# Fitting a minibinder to a strand edge on phosphopantetheine adenylyltransferase

The edge of a β-strand poses a chemical problem for any binder. Its backbone amides and carbonyls can already hydrogen-bond with water, so pairing with them gains little unless the neighboring side chains also fit. On this target, phosphopantetheine adenylyltransferase from Bdellovibrionales, the site mixed aromatic and aliphatic side chains, which favor burial, with charged ones, which are costly to bury without a partner.

Target sequence: MKAAVYSGSFDPITLGHVDIIRRVQPFFQPLTVLVASAEGKQYFFSLEERVNLVKKSLDGLNVEVQACPGLVVDKARELGAQVLIRGLRGVSDFENERAMAQLNKKLAPEIETFFVFSSPEQAATSSRLVKEIARGGGALEGLLPQPVIEALKKRRVL

Starting minibinder, 85 residues: MSSRRERIRERAIRALEEIIERIERGEEELKMAGYSPDRNILYVLTSRGMYSIEVPDDDEIYVEAPEESKNILEVLEFILERLRR

Here is the predicted structure of the unmutated complex.
Amino acid sequence: MKAAVYSGSFDPITLGHVDIIRRVQPFFQPLTVLVASAEGKQYFFSLEERVNLVKKSLDGLNVEVQACPGLVVDKARELGAQVLIRGLRGVSDFENERAMAQLNKKLAPEIETFFVFSSPEQAATSSRLVKEIARGGGALEGLLPQPVIEALKKRRVL
Amino acid sequence: MSSRRERIRERAIRALEEIIERIERGEEELKMAGYSPDRNILYVLTSRGMYSIEVPDDDEIYVEAPEESKNILEVLEFILERLRR
């Protein structure tokens, strides 16, 4: 089976992310989840916190989890990955995702980008999370893994 | 008479129509769908296996996918509708 990476900010990881990872894992060995940090971007959770939340949220799945503070494509190449997986989470960034795939193809032509459509019933978007937190968080169990909900409570966001 | 692009489009339409119809009749369970922009291949995983469907290199097929979609089947129906245009 081909080696693959699945990258994202995971700030935080959502059940939509977990659904994608669970669905793609059987087709790739190894599957490495890369927790990315872009220069200049502000994150709610630190890189270390996000890696830890991802590891806890994926407990029991046959995946590896690593921090990726630099370019995702460089880390993918270092790991010997043949496939870079990205999720599509609705309307917002398909054009940006396609542009990034074109850039990554120029930087590492041996690595193929694969977009996976998420199940909207389990997906959480930033706007849905903000709305649900504003409502007091009662429906977060349908949007976020339990470790993430616990982390939000510790930060007194809930 | 048809260009290579139009032949790819016609085959993709037929394949998606058949897969969606079987899913709607309950003959197959839709499990996952994905897209390779490098190969222009739409992948559809069902209870019967993985289908690989070559699609035209057409950015507009996927530009508005799909804040309004409620599940993965609706995403496939949206793609089919765009291919038909």

In the starting model, A33 and Y35 in the binder's first strand paired with the backbone of target F117 and F115, while the binder's other strands, loops and helices touched the surrounding surface. All structures and mutation effects described here were inferred from computational predictions, and none was measured. Each candidate was built on the best design so far and compared with it.

## P37D + D57K

The variant with the binder loop mutations P37D + D57K was expected to bind more weakly than the starting design. Binder P37 had rested against target T113 and F115, and binder D57 had formed a salt bridge with target R98. Afterward, the binder could not be placed reliably. A carboxylate beside an aromatic ring and a lysine facing an arginine were both plausible liabilities, but their effects could not be separated. Neither mutation was kept.

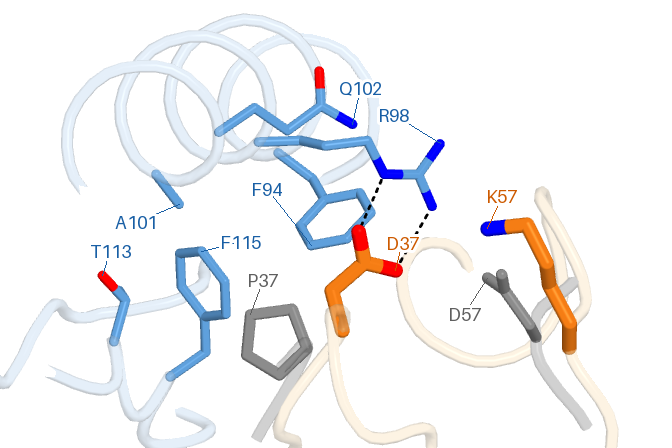
P37D + D57K near target F94, R98, T113 and F115, with old side chains in gray, new ones in orange and target residues in blue. Each close-up shows one of several predicted models, with close polar atoms joined by dashes; the text goes by what most predictions agree on, which may be fewer bonds.

## D57S

Per the model, D57S probably left recognition of the target intact. The serine gave up the salt bridge to target R98 and found no lasting partner. Other contacts shifted, including a new hydrogen bond from binder Y43 to target E112. The bridge thus seemed dispensable, perhaps because binder D59 also paired with target R98. The starting design remained the best so far.

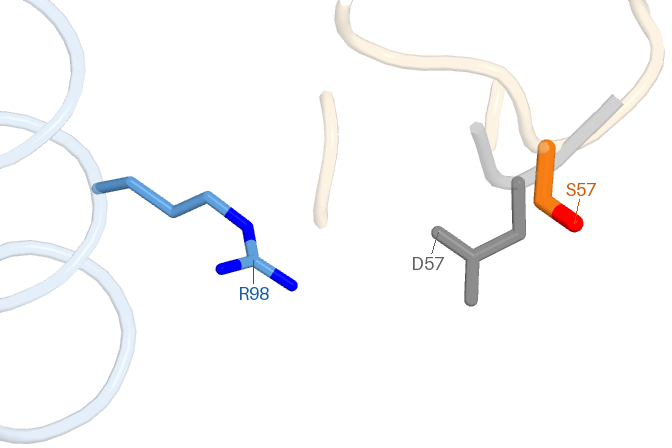
Binder D57S beside target R98.

## R39L

The prediction was that R39L, in the loop after the binder's first strand, probably lowered affinity. The arginine had lain against target E112 and formed a salt bridge with it, despite the like charge of target K2 nearby. Leucine could offer no charge pairing, and no dependable binding arrangement emerged. The attraction to E112 apparently mattered more than the repulsion from K2, and the arginine stayed.

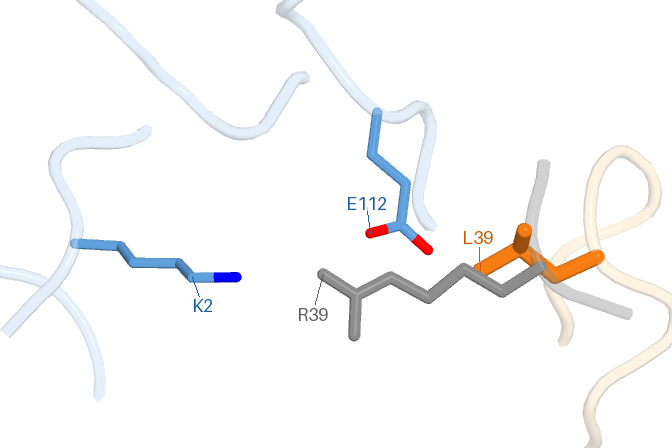
Binder R39L with target K2 and E112.

## R39S

As a variant of the starting design, R39S was predicted to be a much weaker binder. Serine lacked both the charge and the reach that arginine had brought to target E112, and the model again failed to settle on a complex. Leucine's smaller penalty suggested that side-chain bulk counted alongside charge, although no reliable structure could confirm this. R39S was discarded.

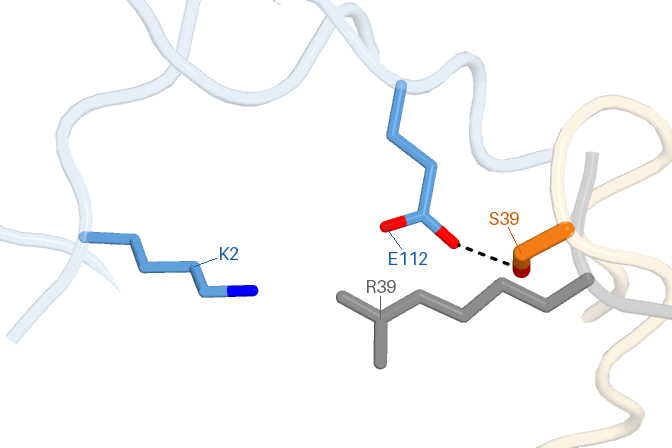
Binder R39S with target K2 and E112.

## M50Y

The M50Y variant, altered in the binder's third strand, was expected to bind about as tightly as the starting design. Methionine and tyrosine both leaned on target F27. Elsewhere, binder S36 and Y43 gained hydrogen bonds, while binder P37 and I72 lost some packing. An aromatic ring evidently offered no net advantage here over a flexible nonpolar chain, and methionine was retained.

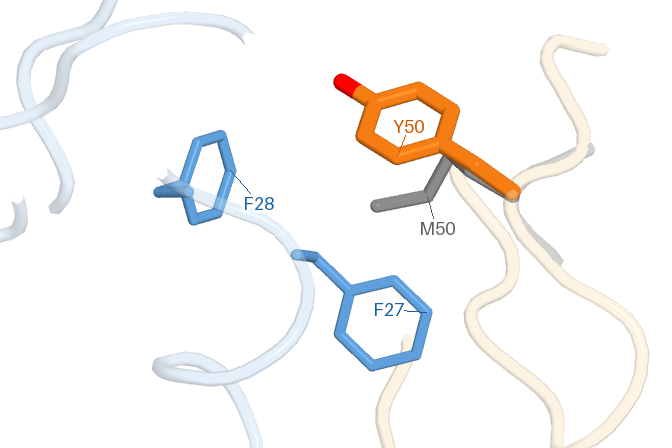
M50Y near target F27 and F28, with the old binder overlaid on the new pose.

## P37S + P66M

According to the model, P37S + P66M probably preserved recognition at about the same level. Binder S37 only grazed target F115, where proline had packed against both T113 and F115. In the binder's second helix, P66 had scarcely reached target V91, whereas M66 settled against target L88 and F117. A gain on this hydrophobic patch may have offset a loss in the loop, or both effects may have been small. The pair was not carried forward.

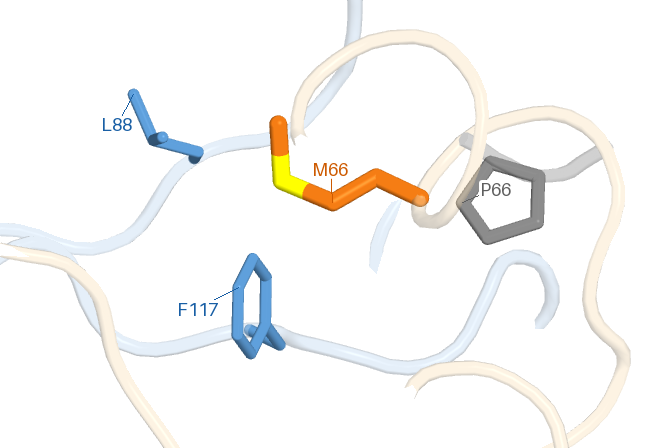
P66M near target L88 and F117, with the old binder overlaid on the new pose.

## Y35W

Per the model, Y35W probably reduced affinity for the target. Binder Y35 had served two roles in the first strand, hydrogen-bonding through its backbone to target F115 and packing against F115 and F117. With tryptophan, the binder's placement became uncertain. The larger indole may have been hard to accommodate while keeping the backbones close enough to pair. Tyrosine was kept.

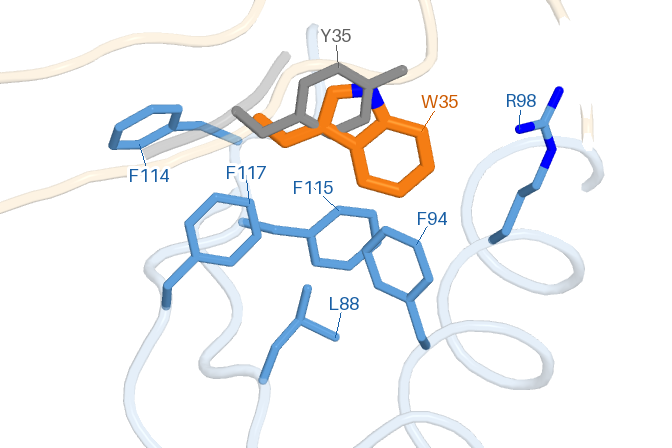
Binder Y35W among target L88, F94, F115 and F117.

## A33I + P37L

The candidate A33I + P37L was computed to be a weaker binder than the starting design. Binder A33 had paired with the backbone of target F117 and packed against that residue, while binder P37 had met target T113 and F115. The mutant gave no trustworthy pose. Crowding at the paired strand or loss of proline's loop rigidity could have been responsible, and both mutations were dropped.

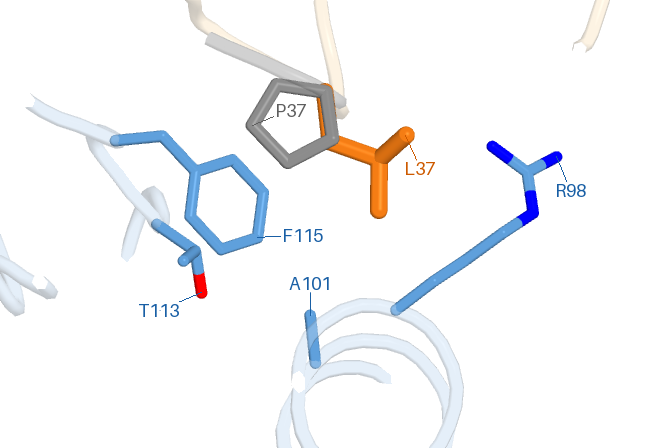
Binder P37L near target R98, A101, T113 and F115.

## G34A + P66A

The G34A + P66A variant was expected to bind more tightly than the starting design. In the binder's first strand, G34 had only brushed target residues F114 through F117, but alanine's methyl group packed against F114 and V116. In the second helix, A66 traded proline's faint contact with target V91 for packing against L88 and F117. Binder Y43 also gained a hydrogen bond to target E112, although binder I72 and I79 lost contacts.

Alanine could have filled a gap and stiffened the strand, while removing proline could have relaxed the helix. Neither mutation was tested alone, so the credit belonged to the pair, which became the best design so far.

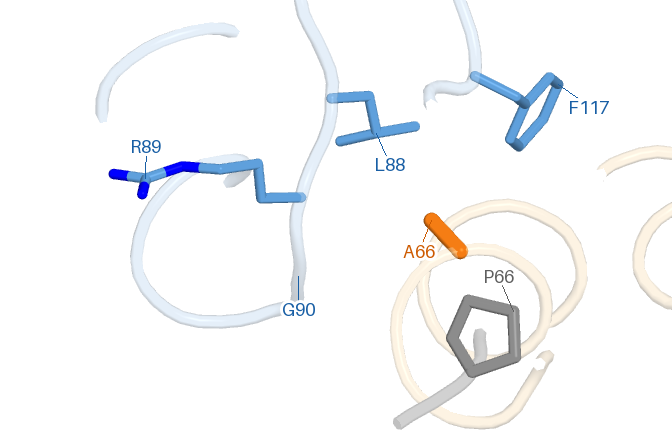
P66A near target L88, R89, G90 and F117, with the old binder overlaid on the new pose.

## M32L + V63A

Per the model, adding M32L + V63A probably enhanced recognition of the target. In the binder's first strand, L32 kept methionine's contacts with target V24 and V116 and also reached R23. In the second helix, A63 still touched target V91 and F94 but gave up valine's contact with G90. Binder E67 gained a hydrogen bond to the backbone of target V91. Leucine may have fitted its nonpolar patch better, or the smaller alanine may have let the helix seat differently. Both mutations were carried forward.

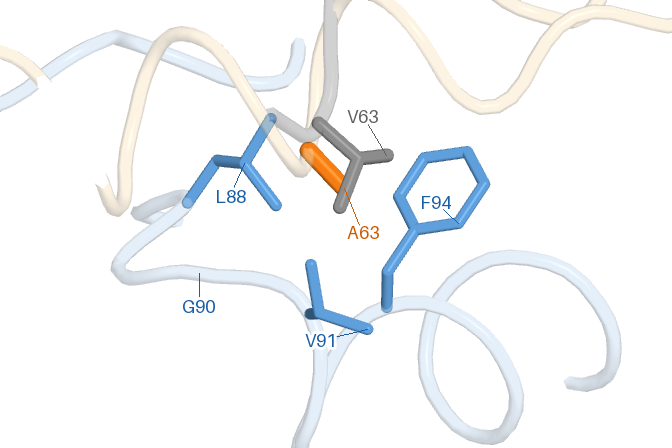
Binder V63A near target L88, G90, V91 and F94.

## P37I + D38T

The model indicated that P37I + D38T probably lowered affinity relative to the best design so far. In the binder loop, I37 extended proline's contact with target F115 to F94, R98 and T113, and formed a backbone hydrogen bond with T113. Binder T38 kept aspartate's hydrogen bond to the T113 backbone but lost its contact with target K105, and binder A34 lost target F114. Removing a negative charge near a lysine, or disturbing the strand, may have outweighed the added packing. The pair was set aside.

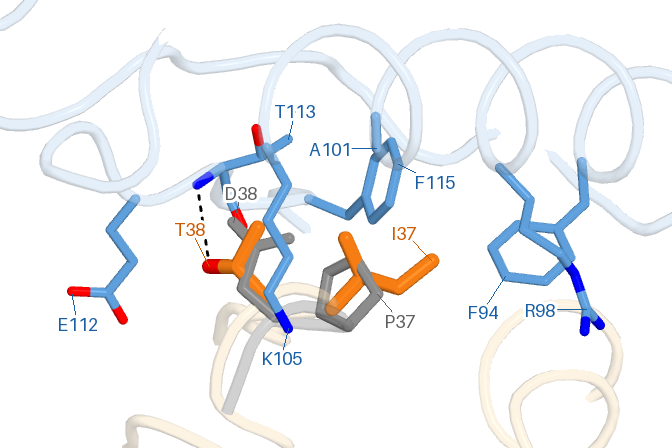
Binder P37I + D38T near target F94, R98, K105, T113 and F115.

## Y62M + A66V

As a variant of the best design so far, Y62M + A66V was predicted to be a weaker binder. Both positions lay in the binder's second helix. M62 packed against target F117, which tyrosine had only skimmed, and V66 added target R89 to alanine's contacts with L88 and F117. Binder Y43, however, stopped packing against target E112. These contacts did not clearly explain the decline, though β-branched valine generally suits a helix less well than alanine. Neither mutation was kept.

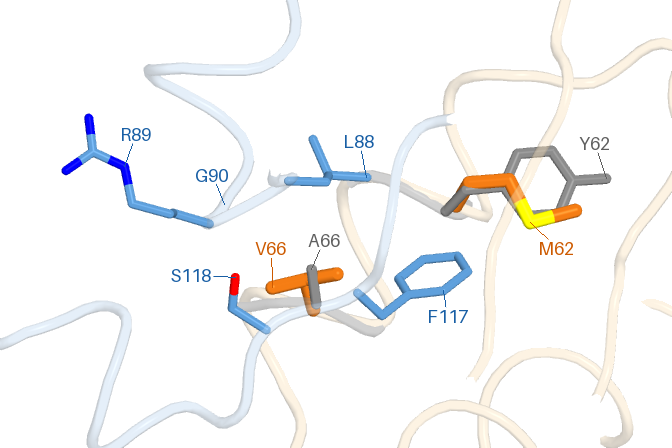
Binder Y62M + A66V near target L88, R89 and F117.

## L45F

The L45F variant was expected to bind more tightly than the best design so far. From the binder's second strand, both leucine and phenylalanine lay against target F27, and no other contact changed. The identity of the partners therefore did not explain the gain, but a broader aromatic surface against the F27 ring was a reasonable inference. As a lone mutation, L45F earned the credit itself and was carried forward.

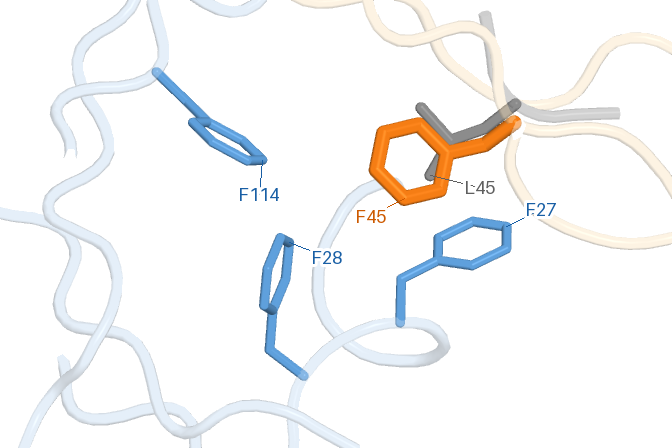
Binder L45F with target F27, F28 and F114.

## A63I + E67R

Per the model, A63I + E67R in the binder's second helix probably impaired recognition. I63 retained alanine's contact with target F94 but lost V91. Binder E67 had packed against target V91 and hydrogen-bonded to its backbone, whereas R67 merely grazed target R89. Extra bulk may have displaced the helix, and arginine could not stand in for glutamate as a hydrogen-bond acceptor. Either could have mattered, and both mutations were dropped.

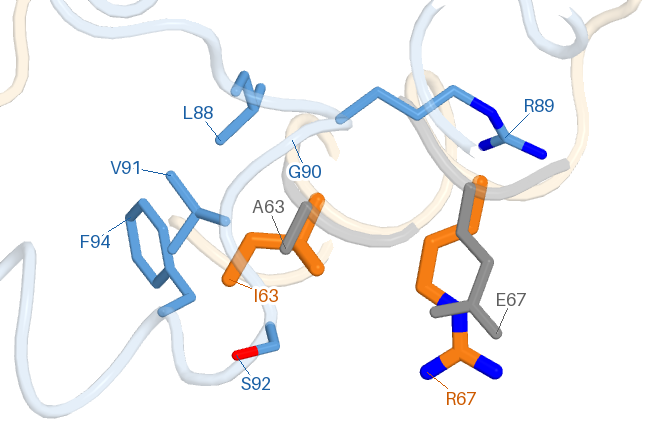
Binder A63I + E67R near target R89, V91, S92 and F94.

## E64L + N71M

In the prediction, E64L + N71M probably did not alter affinity appreciably. L64, in the binder's second helix, packed against target V91, which glutamate had hardly touched. In the following loop, N71 had brushed target P120, while M71 made no persistent contact. The added nonpolar surface brought no evident net benefit, and the pair was not adopted.

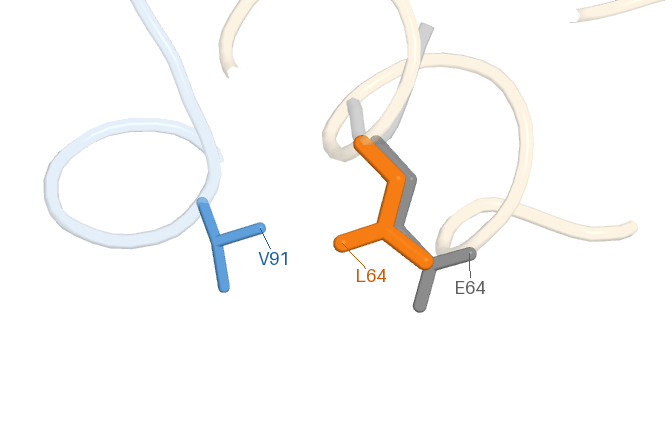
Binder E64L beside target V91.

## M32L + G34A + L45F + V63A + P66A

The best design overall combined G34A + P66A, M32L + V63A and L45F. It was predicted to bind far better than the starting design, and its interface was modelled with confidence.

Final sequence: MSSRRERIRERAIRALEEIIERIERGEEELKLAAYSPDRNILYVFTSRGMYSIEVPDDDEIYAEAAEESKNILEVLEFILERLRR

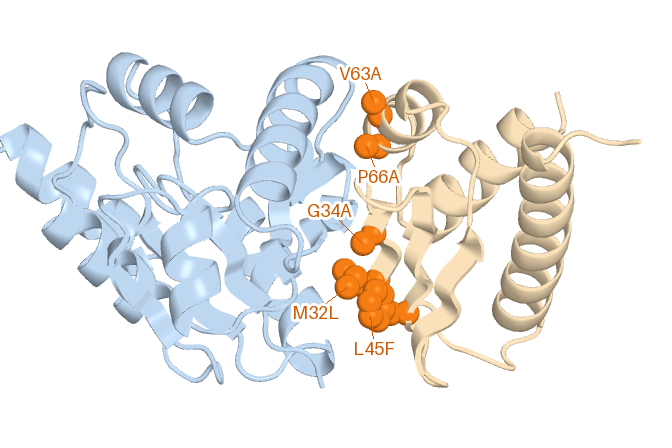
The final complex, with the target in pale blue, the binder in pale orange and the side chains changed by M32L + G34A + L45F + V63A + P66A as orange spheres.

## What this target wanted from a binder

The predictions favored a paired strand with closely fitted side chains. Binder A33 and Y35 hydrogen-bonded to the backbone of target F117 and F115, while nonpolar L32 and small A34 covered target V24, F114 and V116. Against target F27, an aromatic ring helped at binder position 45 but made little difference at position 50.

Among the polar contacts, the predictions most clearly favored arginine at binder position 39, paired with target E112, which also received hydrogen bonds from binder S36 and Y43. Acidic binder residues D38 and D59 met target K105 and R98, while the D57 salt bridge was expendable. On the second helix, the favored combination placed alanines at positions 63 and 66 against target V91, F94, L88 and F117, with binder E67 bonded to the V91 backbone.

The predictions argued against leucine or serine at binder position 39 and tryptophan at 35. They also disfavored P37D + D57K, A33I + P37L, P37I + D38T, Y62M + A66V and A63I + E67R, although the cause within each pair remained unresolved. Overall, they favored modest adjustments in shape that preserved the strand pairing and the salt bridge to target E112, and extra contacts alone did not ensure better predicted binding.